Substitutions in a minibinder against a bacterial DUF4926 domain-containing protein

The target is a bacterial DUF4926 domain-containing protein.

Target sequence: MNFTLYSDVILLRDLAEDNVYAGDIGTVVEQHDVPGIETGYSVEFFDMLGNTVAIVTLPMSCFRLPTCADRPAVRLMANIA

Starting binder sequence: SSMFLLAGSEEQQRRKYKQFEELAEKFGLDVEEVLTNRDLFVAAAFIIDAENAGDDALVDEYEQALREYLRQ

The predicted pose of the binder on its target:
């Protein structure tokens, strides 16, 4: 299965270094097919004002498609000291 | 292709850049080459993610794949 460019995906892993966490919604911005490794995607995460929080490049297994069981919610970004 | 971006705060970008720099050094690569070559960038990003997750088996798998890529 391949994700569609510029569509929404749900992050499945906590990425504390990027201040994004499992359940966060991102936008697929690039697909990567490198010989010998799993298909990957660059996924861009935004705050609600449209500023980029992070762009991550991860195996496709780190993401899933949204479903009708998903309900959008607001999560405040953690301020890590 | 265009240069791959290290997004986030200045601190996050600096930390990510250092991770790519250390990985590039490990494989005898120039960090600039890793950050501008799609295949190298993706392989490096996967290795770094696996390292951050503490998944040693996955690190070994991706590092082997990068070594094979570099032999070609």
């Amino acid at each position: 299965m391949n994700f569609t460019l510029y569509s929404d995906v749900i992050l499945l892993r906590d990425l504390a270094e990027d201040n994004v966490y499992a359940g966060d919604i991102g936008t697929v911005v690039e697909q990567h097919d490198v010989p010998g490794i799993e298909t990957g995607y660059s996924v861009e995460f935004f705050d609600m004002l449209g500023n980029t929080v992070a762009i991550v490049t991860l195996p496709m297994s780190c993401f899933r498609l949204p479903t009708c069981a998903d309900r959008p919610a607001v999560r405040l970004m953690a301020n890590i000291a | 292709s265009s240069m791959f971006l290290l997004a986030g705060s200045e601190e996050q970008q600096r930390r990510k850049y250092k991770q790519f720099e250390e990985l590039a050094e490990k494989f005898g690569l120039d960090v600039e080459e890793v950050l501008t070559n799609r295949d190298l960038f993706v392989a490096a990003a996967f290795i770094i993610d696996a390292e951050n997750a503490g998944d040693d088996a996955l690190v070994d798998e991706y590092e082997q794949a990068l070594r094979e890529y570099l032999r070609q």

All structures and binding effects are computational predictions, not experimental measurements.

The first mutant, phenylalanine 4 to tryptophan with aspartate 39 to isoleucine, produces looser predicted binding than the starting design. In the binder's first helix, Trp4 reaches target Ile55, where Phe4 had no stable contact. Ile39 rests on target Val34, as Asp39 did. These contacts do not explain the decline.

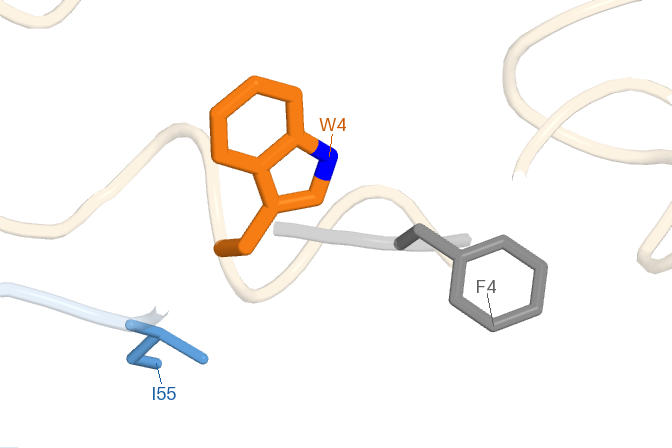
Phenylalanine 4 to tryptophan near target Ile55, with the old side chain gray, the new one orange and target residues blue. Dashes in these pictures mark polar contacts in a single prediction; a bond that most other predictions lack is treated as absent in the text.

As a result of phenylalanine 4 to leucine, arginine 15 to lysine and lysine 16 to asparagine, predicted affinity decreases sharply. Leu4 only grazes the target. In the second helix, Lys15 keeps the salt bridge to target Glu17 without arginine's packing, while neutral Asn16 gives up the bridge to target Asp18. Weaker pairing with these acids may contribute.

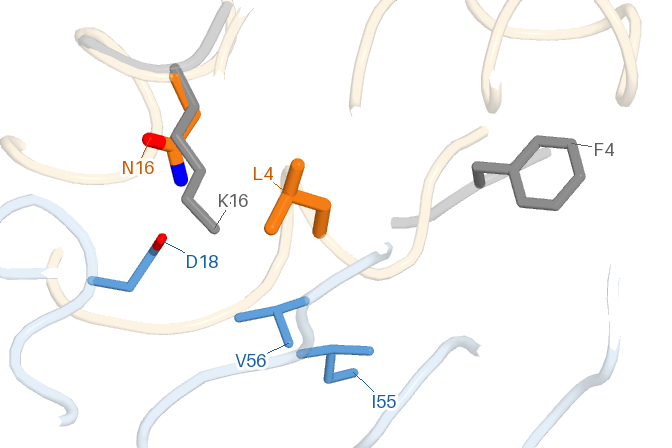
Phenylalanine 4 to leucine and lysine 16 to asparagine, with target Asp18, Ile55 and Val56.

The expected effect of phenylalanine 46 to serine on affinity is strongly detrimental. From the fourth helix, Phe46 covers target Ile37, Gly40, Thr57, Leu58 and Pro59, a largely nonpolar patch that serine hardly reaches. The binder shifts and loses contacts with target Glu17, Val34 and Thr57, which may matter more than side-chain size itself.

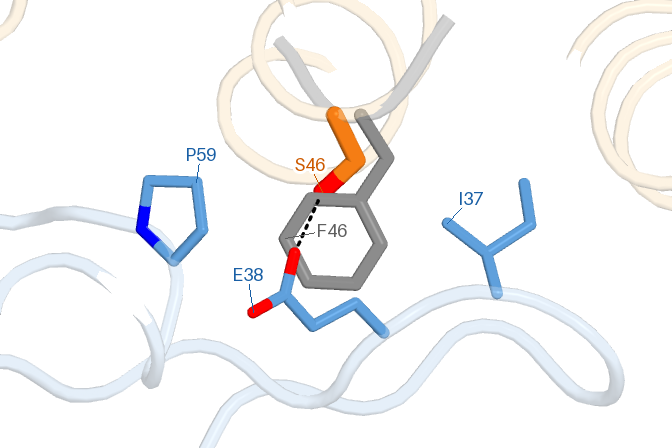
Phenylalanine 46 to serine, with target Ile37, Glu38 and Pro59.

Phenylalanine 41 to leucine with phenylalanine 46 to glutamate produces much looser predicted binding than the working design, still the starting sequence. Leu41 loses target Thr57, the only contact Glu46 retains. Binder Asp49 also leaves its salt bridge with target Arg13 and approaches the like-charged Asp18. Either substitution could be responsible.

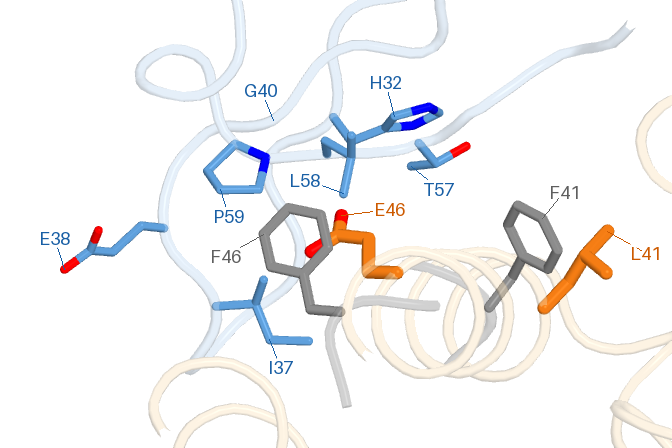
Phenylalanine 46 to glutamate and phenylalanine 41 to leucine, with target Ile37, Thr57, Leu58 and Pro59.

With phenylalanine 46 to leucine alone, computed affinity falls steeply. Leucine keeps the ring's contacts except target Gly40, too small a change to explain the result. Hydrophobic character alone appears insufficient here.

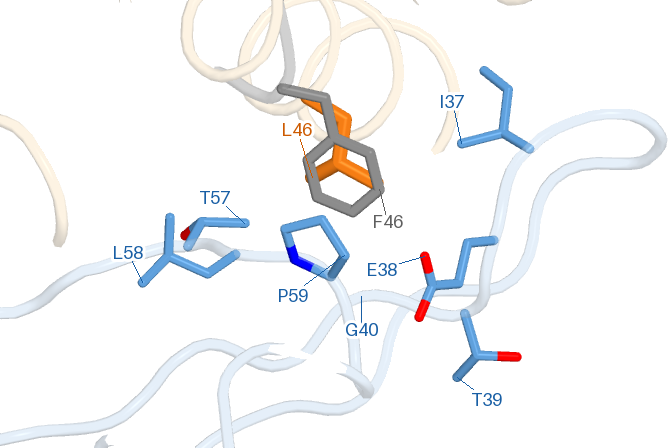
Phenylalanine 46 to leucine, with target Ile37, Gly40, Thr57, Leu58 and Pro59.

The modelled effect of alanine 45 to leucine is highly unfavorable to affinity. Both side chains lie against target Thr57, but the mutant loses packing from binder Ala7 and Phe41, along with the bridge from Lys16 to target Asp18. The larger side chain probably disturbs a close fit.

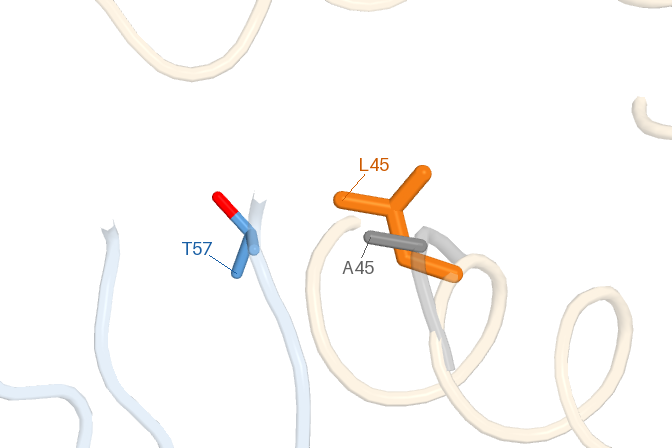
Alanine 45 to leucine beside target Thr57.

Phenylalanine 4 to valine with arginine 38 to tyrosine gives looser predicted binding than the working design. Val4 gains contact with target Ile55. Uncharged Tyr38, however, lacks arginine's salt bridge to target Glu30 and its hydrogen bond to the Gln31 backbone, a plausible cost.

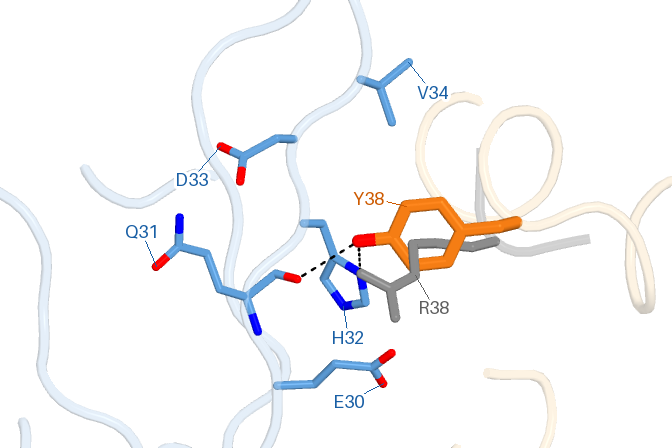
Arginine 38 to tyrosine, with target Glu30, Gln31 and Val34.

As a result of glutamate 61 to lysine, predicted affinity increases. Glu61, in the fifth helix, had no lasting target contact. Lys61 forms a salt bridge with target Glu38, and neighboring binder Tyr62 packs against and hydrogen-bonds to the same residue. The charge reversal likely suits this acidic loop, and the mutant becomes the working design.

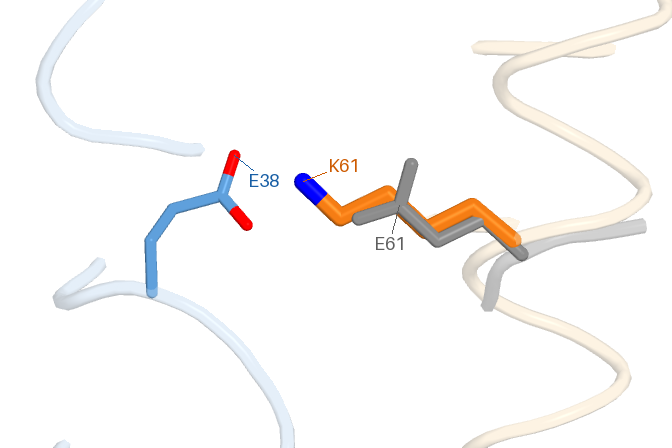
Glutamate 61 to lysine beside target Glu38.

The computed effect of phenylalanine 46 to histidine on affinity is strongly detrimental. The more polar ring keeps target Ile37, Leu58 and Pro59 and hydrogen-bonds to the Glu38 backbone, but releases Gly40 and Thr57. The bridge from binder Lys61 also disappears. The new bond apparently does not offset these changes.

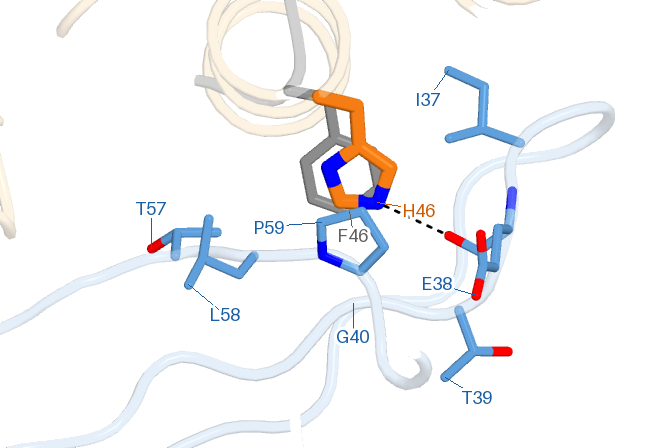
Phenylalanine 46 to histidine, with target Ile37, Glu38, Thr57 and Pro59.

Phenylalanine 4 to tyrosine with alanine 43 to phenylalanine produces tighter predicted binding than the working design, and both are kept. Unlike Phe4, Tyr4 settles against target Val29, Ser42 and Ile55 and hydrogen-bonds to Glu30. Phe43 covers target Val34 and Ile37, where alanine only brushed Ile37. Either ring may supply the gain, which comes although the bridge from binder Lys61 is absent.

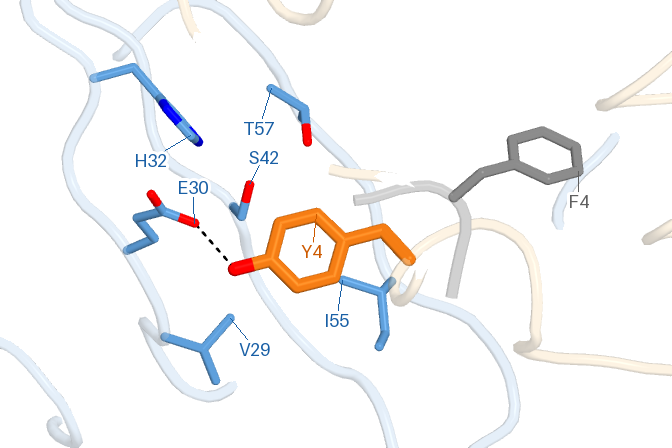
Phenylalanine 4 to tyrosine, with target Val29, Glu30, Ser42 and Ile55.

Following phenylalanine 46 to glutamine and alanine 65 to aspartate, predicted affinity drops sharply. The mutant cannot be placed reliably on the target, so its contacts are unknown. Both original residues lay near the nonpolar target Ile37, but the effects of their polar replacements cannot be separated.

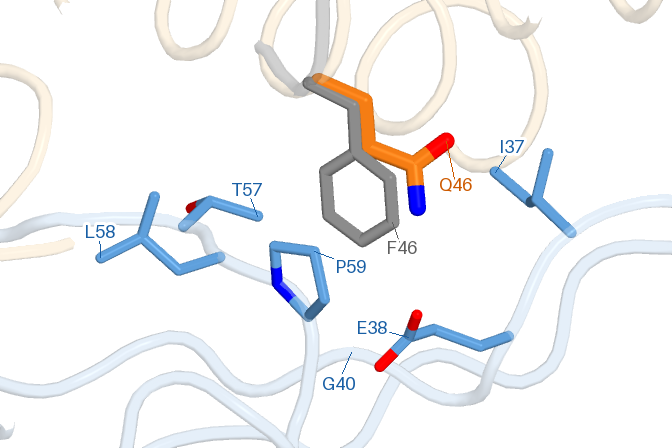
Phenylalanine 46 to glutamine, overlaid on the earlier pose, with target Ile37, Thr57, Leu58 and Pro59.

The expected effect of glutamate 11 to lysine, glutamine 19 to glutamate and phenylalanine 46 to threonine is beneficial to affinity, and all are carried forward. Positions 11 and 19 make no stable target contact before or after, and Thr46 only skims the patch that phenylalanine covered. Elsewhere, binder Arg15 adds a bridge to target Asp18, Asp49 packs against target Leu15, and Tyr4 trades target Glu30 and Ser42 for Thr57. This rearrangement may compensate for the missing ring, though no single substitution can be credited.

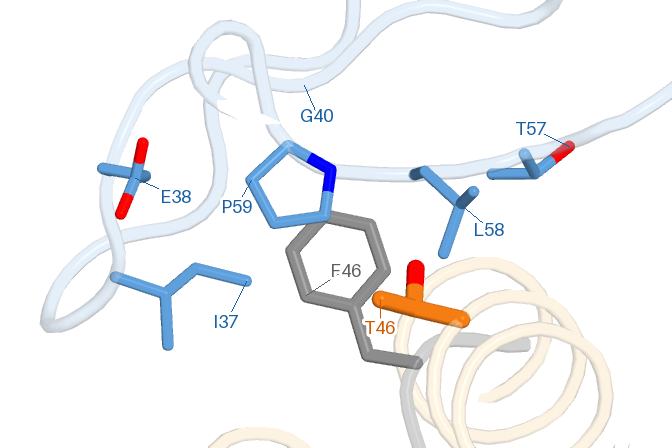
Phenylalanine 46 to threonine, with target Ile37, Thr57, Leu58 and Pro59.

Tyrosine 17 to arginine produces predicted binding about equivalent to that of the working design and is not kept. Neither side chain in this second-helix position engages the target, consistent with the lack of effect.

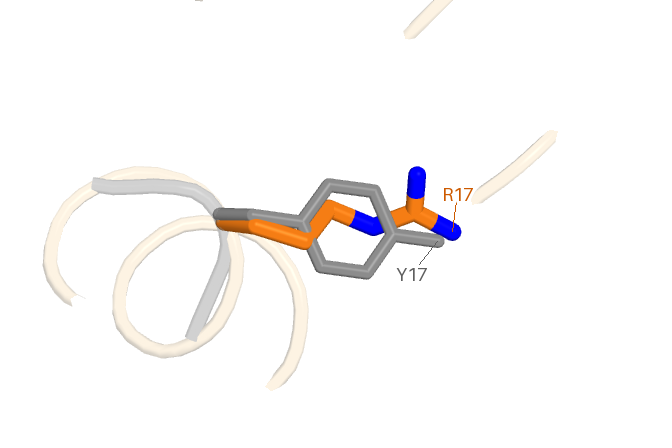
Tyrosine 17 to arginine, with no target residue close enough to show.

As a result of tyrosine 4 to leucine and aspartate 49 to leucine, modelled affinity decreases. Leu4 keeps target Ile55 but loses Thr57. Leu49 packs more widely than aspartate and removes a like charge near target Asp18, yet forfeits the hydrogen bond to the Thr57 backbone. Binder Ala7 and Ala53 also lose packing, so the added nonpolar contact may not cover the losses.

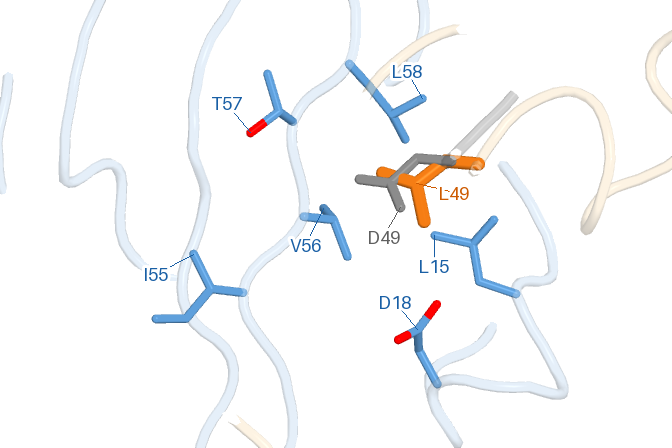
Aspartate 49 to leucine, with target Leu15, Asp18, Val56, Thr57 and Leu58.

The predicted effect of arginine 15 to tyrosine, asparagine 52 to glutamine and tyrosine 62 to arginine is severely detrimental to affinity. No dependable binding arrangement emerges. Previously, Arg15 bridged target Glu17 and Asp18, Tyr62 lay against target Ile37 and Pro59, and Asn52 made only glancing contact. Removing the first two is a likely, but unisolated, cause.

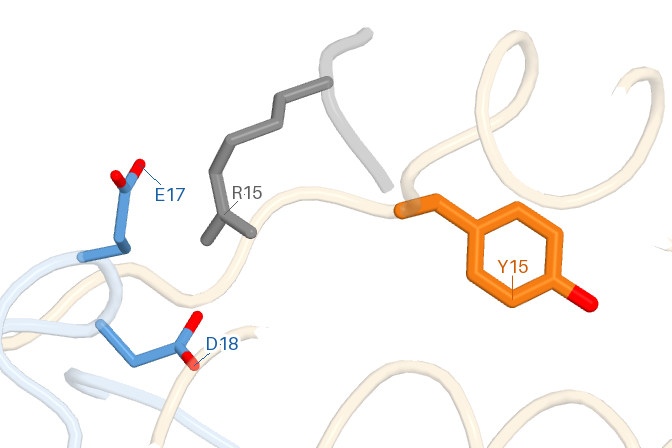
Arginine 15 to tyrosine, overlaid on the earlier pose, with target Glu17 and Asp18.

Lysine 11 to asparagine with alanine 50 to valine yields roughly the same predicted binding as the working design, which stays in place. Position 11 remains out of contact. Ala50 grazed target Leu58, whereas Val50 packs against target Pro59. Binder Leu58 loses that same proline, so the changes may cancel.

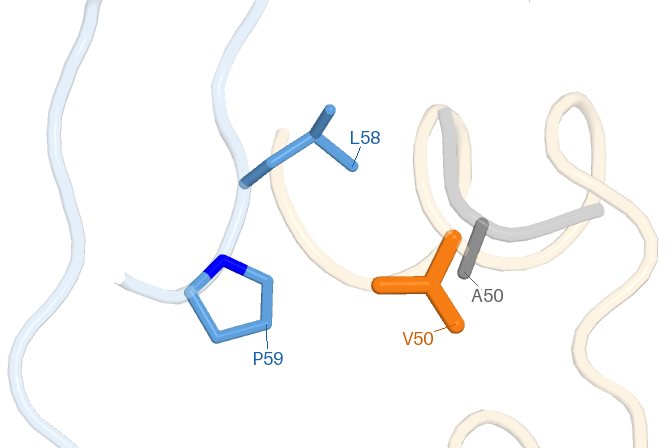
Alanine 50 to valine, with target Leu58 and Pro59.

After methionine 3 to phenylalanine and lysine 11 to glutamine, computed affinity holds, and neither is adopted. Phe3, like methionine, only brushes target Ile55, and position 11 again has no steady partner. Both positions appear peripheral.

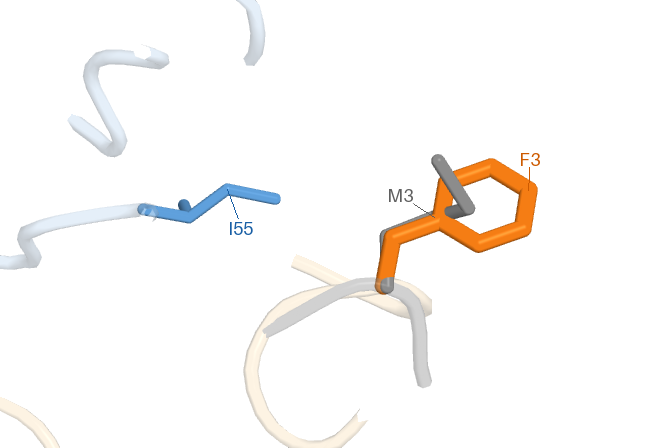
Methionine 3 to phenylalanine near target Ile55.

For phenylalanine 43 to isoleucine, little effect on affinity is expected, and the working design is retained. Isoleucine leaves target Ile37 and only skims Val34. Binder Ala65 picks up Ile37, while Gln12 loses its bond to the target Glu17 backbone. The ring at position 43 therefore seems dispensable in this background.

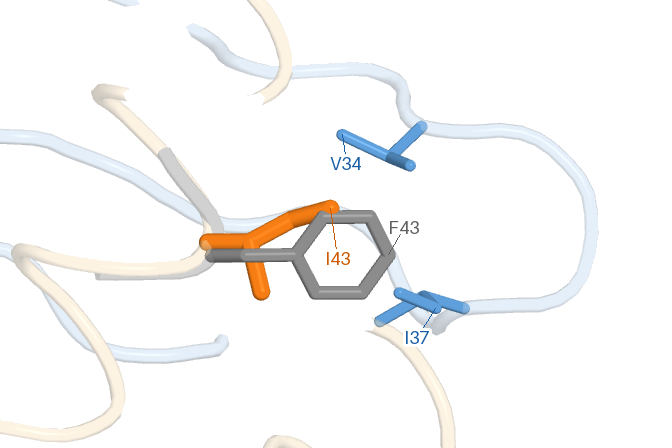
Phenylalanine 43 to isoleucine, with target Val34 and Ile37.

The best design overall carries Tyr4, Lys11, Glu19, Phe43, Thr46 and Lys61. It is predicted to bind far better than the starting design, with a confidently modelled interface.

Final binder sequence: SSMYLLAGSEKQQRRKYKEFEELAEKFGLDVEEVLTNRDLFVFAATIIDAENAGDDALVDKYEQALREYLRQ

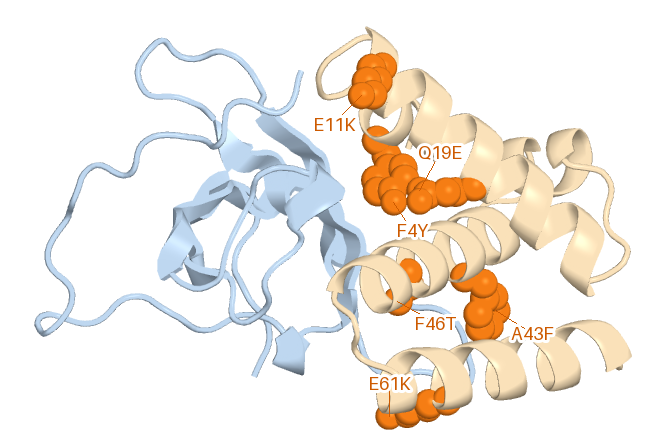
The final complex, with the target pale blue, the binder pale orange and side chains that differ from the start as orange spheres.

The predictions favor positive binder side chains opposite the target's acids: Arg15 and Lys16 at Glu17 and Asp18, Arg38 at Glu30, and Lys61 at Glu38. Only the last is tested alone, and its bridge, though present in the final design, varies between models. On the polar side, binder Asp55 also pairs with target Arg13, while Gln12 and Asp49 bond to the target backbone.

Favored packing comes from binder Tyr4 on target Ile55 and Thr57, Val42 on His32 and Val34, and Tyr62 on Ile37 and Pro59. Binder position 45 appears to need a small residue, whereas position 43 accepts phenylalanine or isoleucine and positions 3, 11 and 17 tolerate the changes tried. Position 46 is sensitive: serine, leucine and histidine each sharply weaken predicted binding, and threonine features in a gain only alongside other substitutions. The predictions argue against adding bulk at position 45, removing the charges that face the target's acids, or treating extra hydrophobic contact as a gain in itself.